# Fitting a minibinder to an AraC/XylS-type helix-turn-helix protein

The binder covers a largely helical surface where a hydrophobic patch lies among charged side chains, many of them arginines. This surface belongs to an HTH araC/xylS-type domain-containing protein from an unclassified Vulcanococcus.

Target sequence: MDGNTITALQAKADLAAIRHTIHQRRFEWLTPESLCAGLRIPRSRAEAILAELAGTCLQEEIWSIKASVLYTTIADDPGADLELLLRQVGFDSVFQACSIFRHCYGMTPMRFRVQCQRVWRQSLAA

Starting minibinder, 80 residues: MTKKERILEYLVELIEEAKENGHPLTRDDAEDFVYFILGKFFGDDGDEEEVDEIVEEAAELSDDIEIQFIYAALILLDRR

Predicted complex (target, then binder):
């Protein structure tokens, strides 16, 4: 096993650690800087890993994982207070959070909630 | 403080948050704002058709997105 193979394995392990840590801290206000400080990885290395292995950046990765938490939470409880949820996930702007969710899922969390409620009501009637 | 005054203060807060975070405001944000005020101030989940009508009516009244938010709030208050 040569040095390029070991380096590639280390980069994949770092990517997994980055993603795992974002998910563990999903209800915190996170920045690329605070994430990297907690991981003890230089931001430049984390950004390079994400660019090369995932085609994204740290900020987008943080937003994407937070959006997925919103998705599953709304699907599991469409009656939840959405503004409170958006703030609990750690977005500073509720409009930004809705825009990010739309980017990931093709609709805002408000429309997604309405669809989840409609499906729930239809399943009860059936 | 009146419900209208509370809603407009809330709007200012949300617009300023967006600006501080570099988020450009869009018509989708106006739609979301109407849903937020329905839930927060009226306990109402909202109806997609009504929300779309309100946002579209507001957009006909101004090309300025921030003014569209104000009109959307006023139109909703008039309907309620």
């Amino acid at each position: 096993m040569d040095g390029n193979t070991i380096t590639a394995l280390q980069a994949k392990a770092d990517l997994a650690a980055i993603r795992h840590t974002i998910h563990q801290r999903r209800f915190e206000w996170l920045t690329p800087e605070s994430l990297c400080a907690g991981l003890r990885i230089p931001r430049s290395r984390a950004e390079a890993i994400l660019a090369e292995l995932a085609g994204t950046c740290l900020q987008e990765e943080i937003w994407s994982i937070k959006a997925s938490v919103l998705y599953t939470t709304i699907a599991d409880d469409p009656g939840a207070d959405l503004e409170l949820l958006l703030r609990q996930v750690g977005f500073d702007s509720v409009f930004q959070a809705c825009s990010i969710f739309r980017h990931c899922y093709g609709m805002t969390p408000m429309r997604f909630r309405v669809q989840c409620q409609r499906v729930w009501r239809q399943s009860l009637a059936a | 403080m009146t419900k209208k005054e509370r809603i407009l203060e809330y709007l200012v807060e949300l617009i300023e948050e967006a600006k501080e975070n570099g988020h450009p405001l869009t018509r989708d944000d106006a739609e979301d704002f109407v849903y937020f005020i329905l839930g927060k101030f009226f306990g109402d989940d909202g109806d997609e058709e009504e929300v779309d009508e309100i946002v579209e009516e507001a957009a006909e009244l101004s090309d300025d997105i921030e003014i569209q938010f104000i009109y959307a709030a006023l139109i909703l208050l008039d309907r309620r």

All structures and binding outcomes here are computational estimates, and none has been measured. Each variant carries its substitutions on the best design so far and is compared with it. Only improvements are carried forward.

## The hydrophobic patch and its charged rim

With Glu17→Lys/Asp28→Arg, predicted binding is far weaker. The original acids, in binder helices 1 and 2, form salt bridges with target Arg87 and Arg102 respectively, whereas the variant cannot be placed reliably. Charge repulsion is a likely cause, though neither substitution is tested alone.

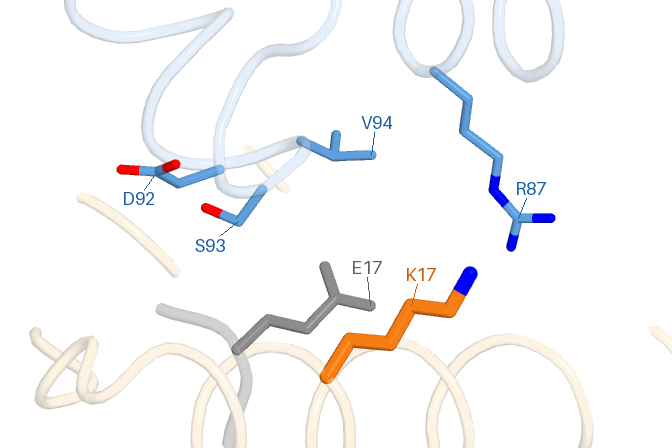
Glu17→Lys, with the old side chain gray, the new one orange, and target Arg87, Asp92, Ser93 and Val94 blue. Each close-up shows one of several predicted models, with close polar atoms joined by dashes; the text goes by what most predictions agree on, which may be fewer bonds.

Leu14→Ile/Asp32→Ala ranks far lower. Binder Leu14 originally rests against target Val94 and Phe95, while Asp32 touches target Cys98 and hydrogen-bonds to Thr108. No dependable complex emerges, perhaps because of altered branching, the missing carboxylate, or both.

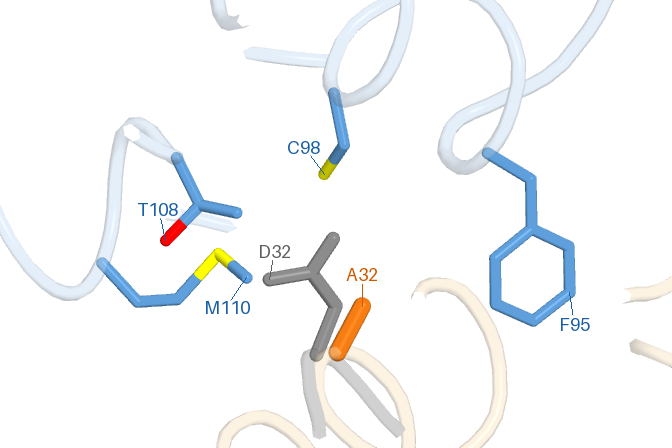
Asp32→Ala beside target Phe95, Cys98, Thr108 and Met110.

Ala18→Leu/Leu25→Ile underperforms greatly in silico. Ala18, in binder helix 1, grazes target Ser93 and Phe95, and the binder's loop residue Leu25 leans on that same ring. The variant's placement is uncertain; added bulk or changed shape may spoil the fit.

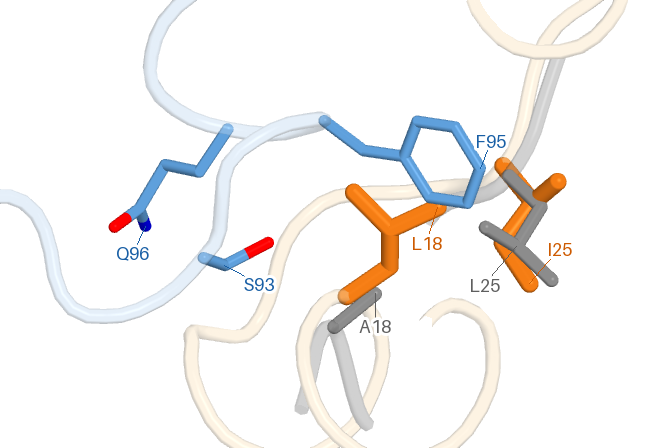
Ala18→Leu/Leu25→Ile overlaid on the earlier pose, with target Ser93, Phe95 and Gln96.

## Helix 3 and the flanks of the site

Glu48→Pro is expected to be a stronger binder and is carried forward. In binder helix 3, a salt bridge to target Arg111 gives way to packing against Arg111 and Val114. Proline is often tolerated at the start of a helix, and its compact ring may suit this spot. Elsewhere, binder Asn21 shifts from target Ser93 and Gln96 to Asp92.

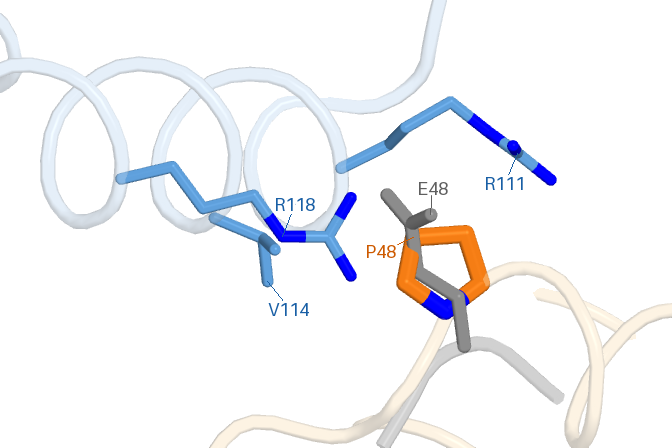
Glu48→Pro with target Arg111, Val114 and Arg118.

Predicted binding is weaker for Tyr35→Phe/Asp78→Glu. Without its hydroxyl, the ring in binder helix 2 still meets target Met110 and Arg111 but loses Thr108. Position 78, in helix 4, has no lasting target contact either way, so the hydroxyl is a plausible but unproven cause.

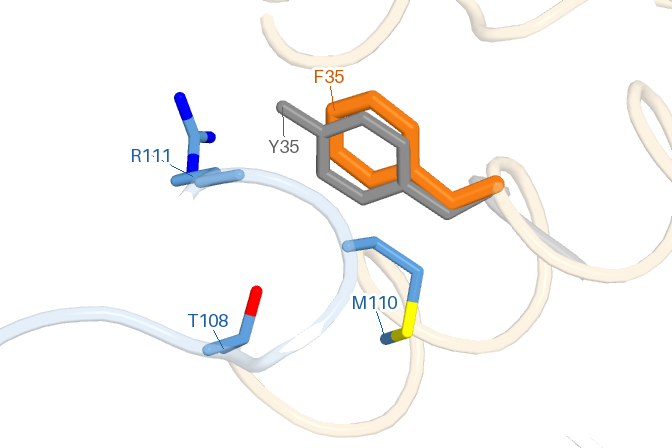
Tyr35→Phe with target Thr108, Met110 and Arg111.

Tyr10→Leu ranks far below the best design so far. The tyrosine, in binder helix 1, hydrogen-bonds to target Glu83, and with leucine the complex is poorly defined. A shorter, nonpolar side chain cannot supply that bond, although losing the ring may also matter.

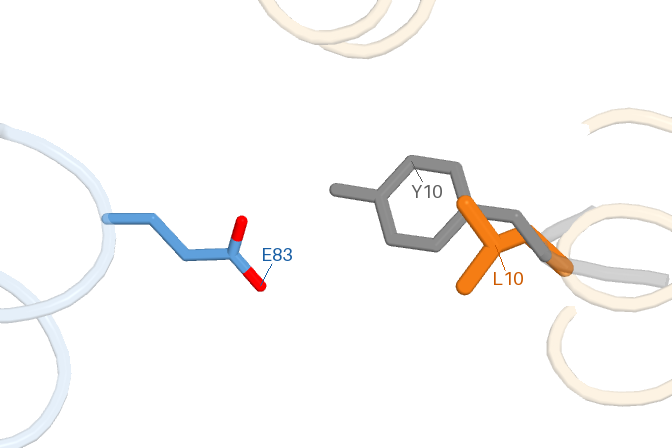
Tyr10→Leu overlaid on the earlier pose, beside target Glu83.

Asp28→Asn/Lys40→Arg outperforms the best design so far in silico, and both helix 2 substitutions are kept. Asn28 preserves the packing and backbone hydrogen bond with target Arg102. Lys40 by now only brushes target Glu83, whereas Arg40 forms a salt bridge with it, and binder Phe36 gains contact with target Phe95. Arginine's reach may explain the gain, but its effect is not isolated.

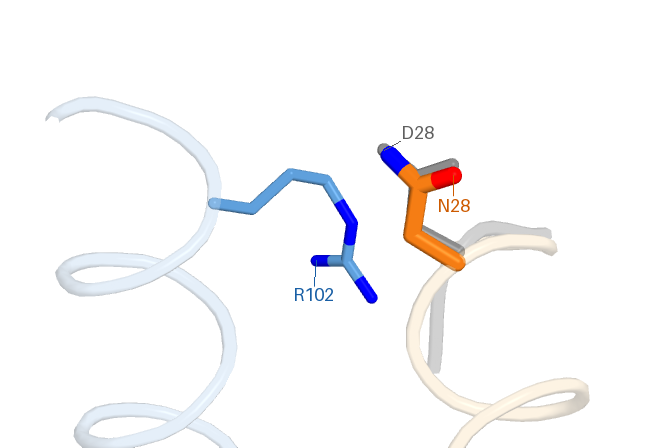
Asp28→Asn beside target Arg102.

## Behind the binding face

With Tyr71→Lys, predicted binding is stronger, so the lysine stays. Neither side chain at this helix 4 position engages the target consistently, and the contacts do not explain the improvement.

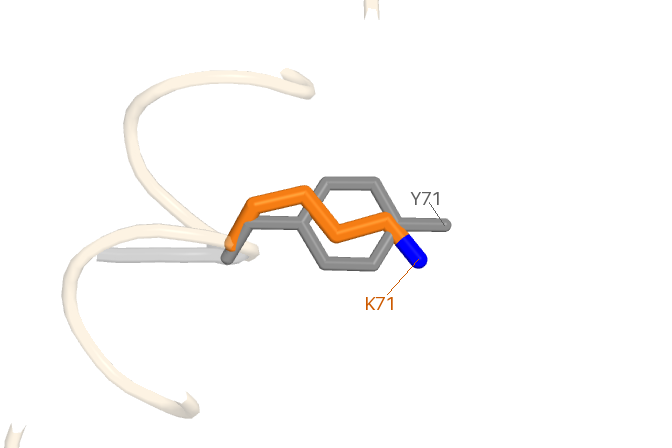
Tyr71→Lys, with no target residue close enough to draw.

## Around target Phe95

Ala18→Gly ranks lower. Removing the methyl group ends a glancing contact with target Phe95, and binder Glu31 loses its salt bridge to target Arg102. Glycine's flexibility may also loosen helix 1.

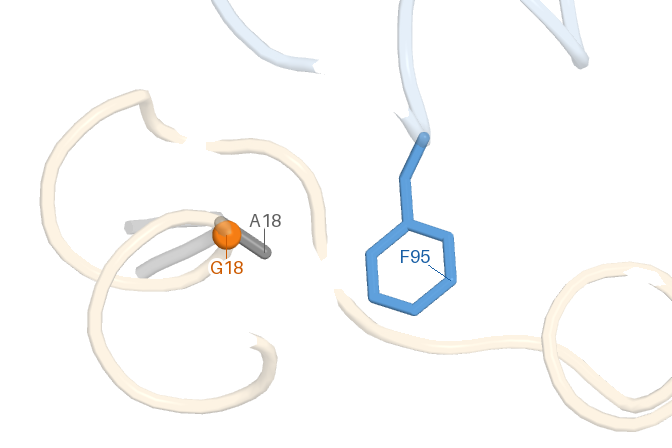
Ala18→Gly near target Phe95.

Phe33→Ala leaves predicted binding about the same. Alanine still touches target Phe95 from helix 2, although binder Tyr35 loses contact with target Arg111. The large ring appears dispensable, perhaps because other binder residues also surround Phe95.

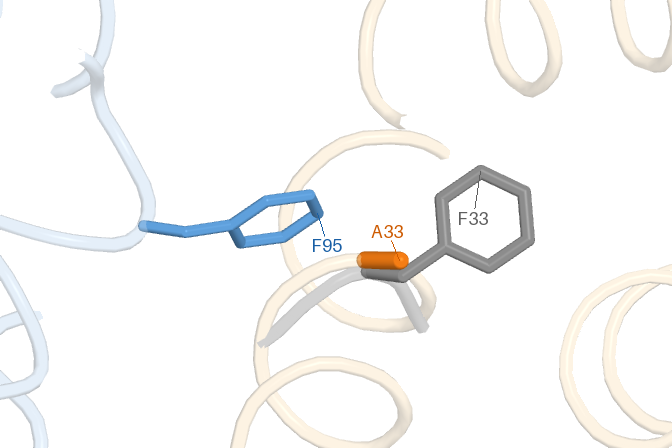
Phe33→Ala beside target Phe95.

Asp29→Ser underperforms in silico. Both side chains lie against target Phe95 from helix 2, and binder His23 even gains a hydrogen bond to that residue's backbone and contact with target Gln96. These contacts do not account for the decline; losing negative charge near an arginine-rich surface is one possibility.

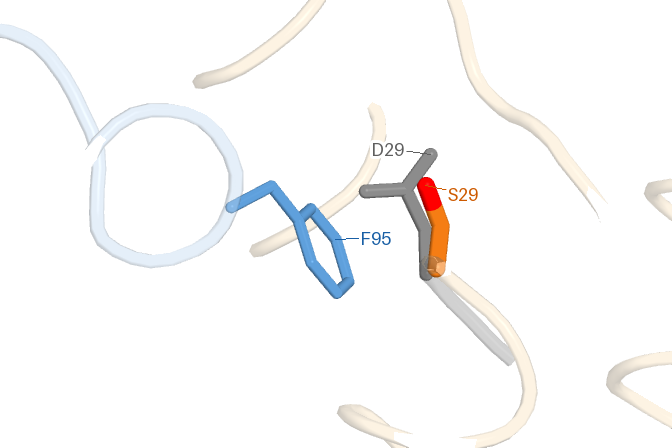
Asp29→Ser next to target Phe95.

Asp32→Leu/Asp47→Glu is expected to be a weaker binder. Leu32 adds target Val94 to its hydrophobic neighbors but gives up the salt bridge to Arg102 and the hydrogen bond to Thr108. Contacts along binder helix 1 also rearrange. Because loop position 47 keeps its salt bridge to target Arg118, the polar losses at position 32 seem the likelier cause.

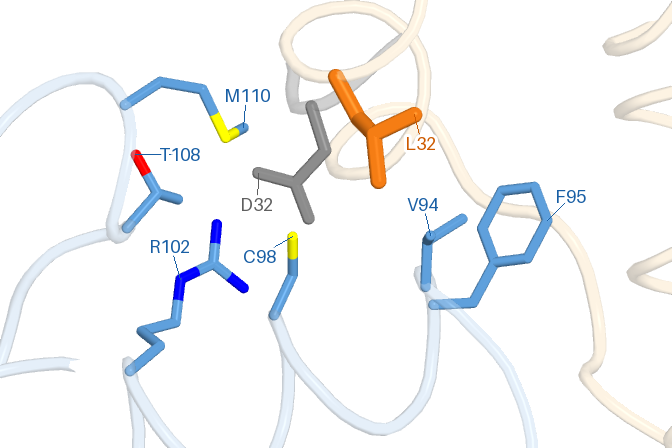
Asp32→Leu among target Val94, Phe95, Cys98, Arg102, Thr108 and Met110.

## The polar edges

Asn21→Ala ranks about level with the best design so far. At the end of binder helix 1, alanine stays against target Asp92 but cannot hydrogen-bond to its backbone as the amide does. Such a peripheral bond may be worth little when water can replace it.

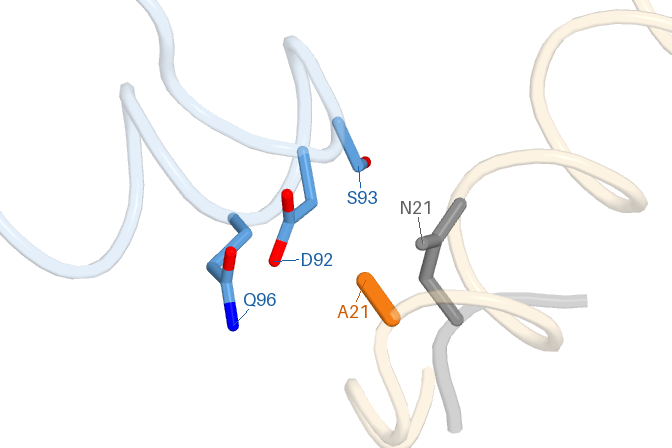
Asn21→Ala with target Asp92, Ser93 and Gln96.

Predicted binding is far weaker after Arg40→Leu. Leucine cannot reproduce the salt bridge to target Glu83, and the binder finds no convincing position. Together with the earlier lysine and arginine designs, this suggests that a long, positive side chain matters here.

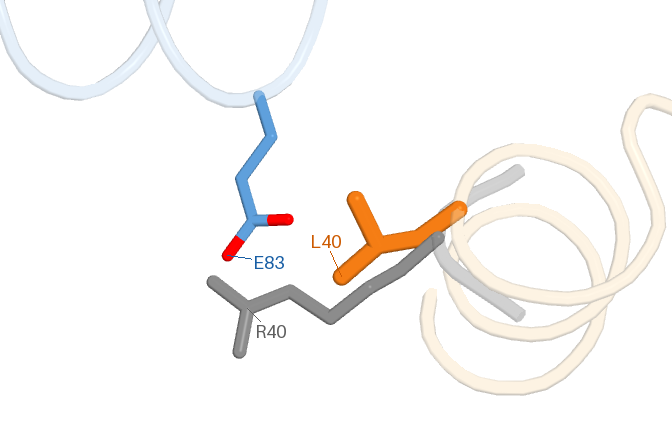
Arg40→Leu overlaid on the earlier pose, beside target Glu83.

Glu49→Leu makes no appreciable difference in silico. Neither residue holds a contact with the target from this point in helix 3, which may explain why so large a chemical change is tolerated.

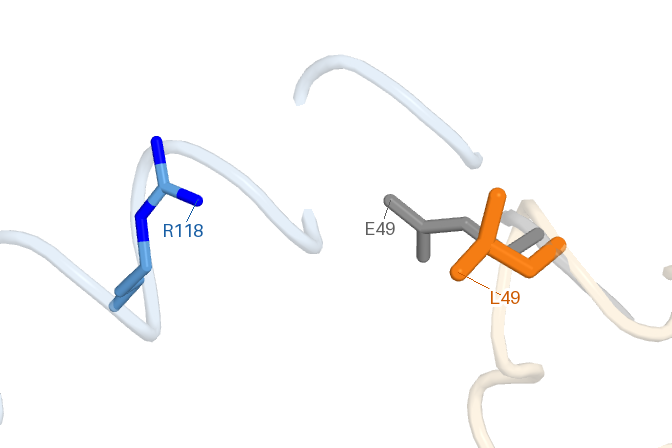
Glu49→Leu with target Arg118.

## The loop between helices 1 and 2

His23→Ile ranks far lower. Histidine lies against target Phe95, whereas isoleucine meets Gln96 instead. Binder Phe36 also loses target Phe95, and binder Glu31 and Asp47 lose their salt bridges to target Arg102 and Arg118. Replacing a flat ring with a branched chain may therefore disturb how the whole binder sits.

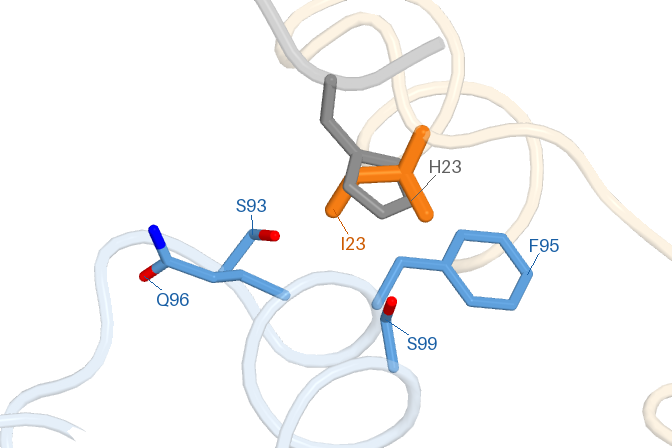
His23→Ile with target Ser93, Phe95, Gln96 and Ser99.

For Leu25→Met, predicted binding is weaker. Leucine's contact with target Phe95 disappears, and methionine finds no stable replacement. Both are hydrophobic, so leucine's particular shape probably matters, a reading compatible with the earlier variant containing isoleucine here.

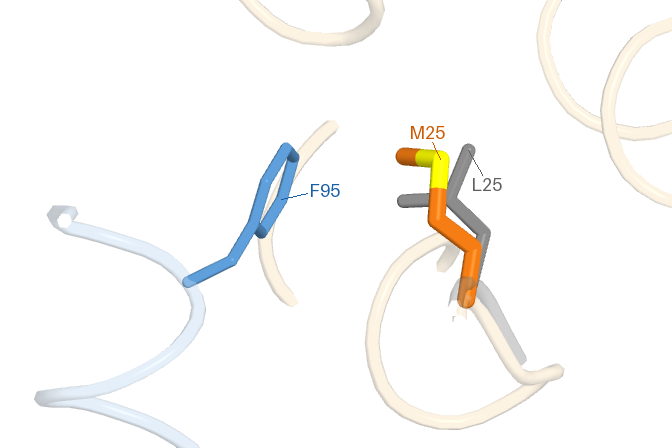
Leu25→Met near target Phe95.

## The far end of helix 2

Tyr35→Phe/Gly39→Glu performs about the same in silico. Where glycine has no steady partner, Glu39 touches target Asp81 and Leu82, hydrogen-bonds to the backbone of Leu82 and Glu83, and forms a salt bridge with Arg113. However, Asp81 carries a like charge, binder Phe35 again lacks the contact with target Thr108, and polar bonds to target Asp92 and Arg102 are lost. The gains and costs may cancel.

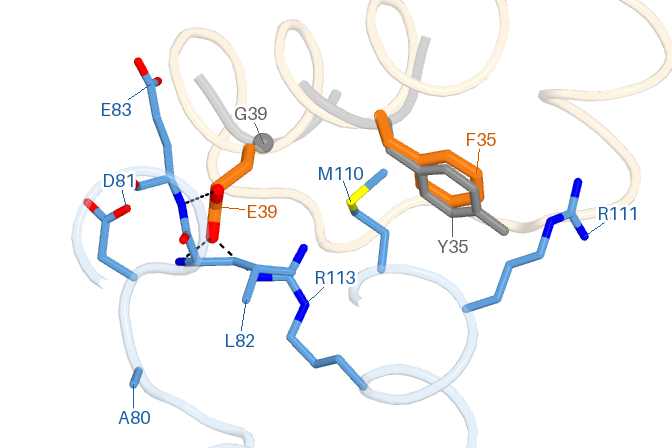
Tyr35→Phe/Gly39→Glu with target residues including Asp81, Leu82, Glu83, Met110, Arg111 and Arg113.

## The whole interface

The best design overall carries Asp28→Asn/Lys40→Arg/Glu48→Pro/Tyr71→Lys. It ranks far higher than the starting design, and its interface is predicted with confidence.

Final sequence: MTKKERILEYLVELIEEAKENGHPLTRNDAEDFVYFILGRFFGDDGDPEEVDEIVEEAAELSDDIEIQFIKAALILLDRR

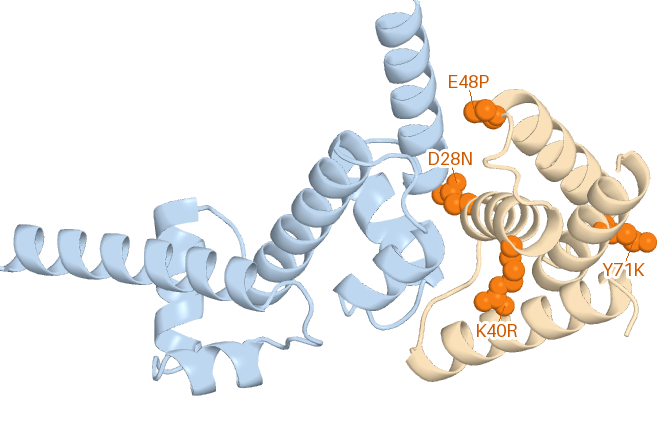
The final complex, with the target pale blue, the binder pale orange and the side chains that differ from the start as orange spheres.

The predictions favor a binder that fits closely around target Phe95, using histidine at 23, leucine at 25 and alanine at 18, while binder Phe36, never varied, covers the adjoining hydrophobic patch. Target Glu83 appears to want polar partners, supplied by binder Tyr10 and Arg40. Proline at binder position 48 suits target Arg111 and Val114, and lysine at 71 helps for reasons the contacts do not reveal.

The predictions also favor keeping binder Asp29 and, less certainly because the evidence comes from paired substitutions, Glu17, Asp32 and Tyr35. Binder positions 21 and 33 tolerate alanine, and 49 tolerates leucine. The changes they disfavor are placing positive charges opposite the target's arginines, reshaping the loop against target Phe95, and putting purely hydrophobic side chains at binder positions 10, 32 and 40.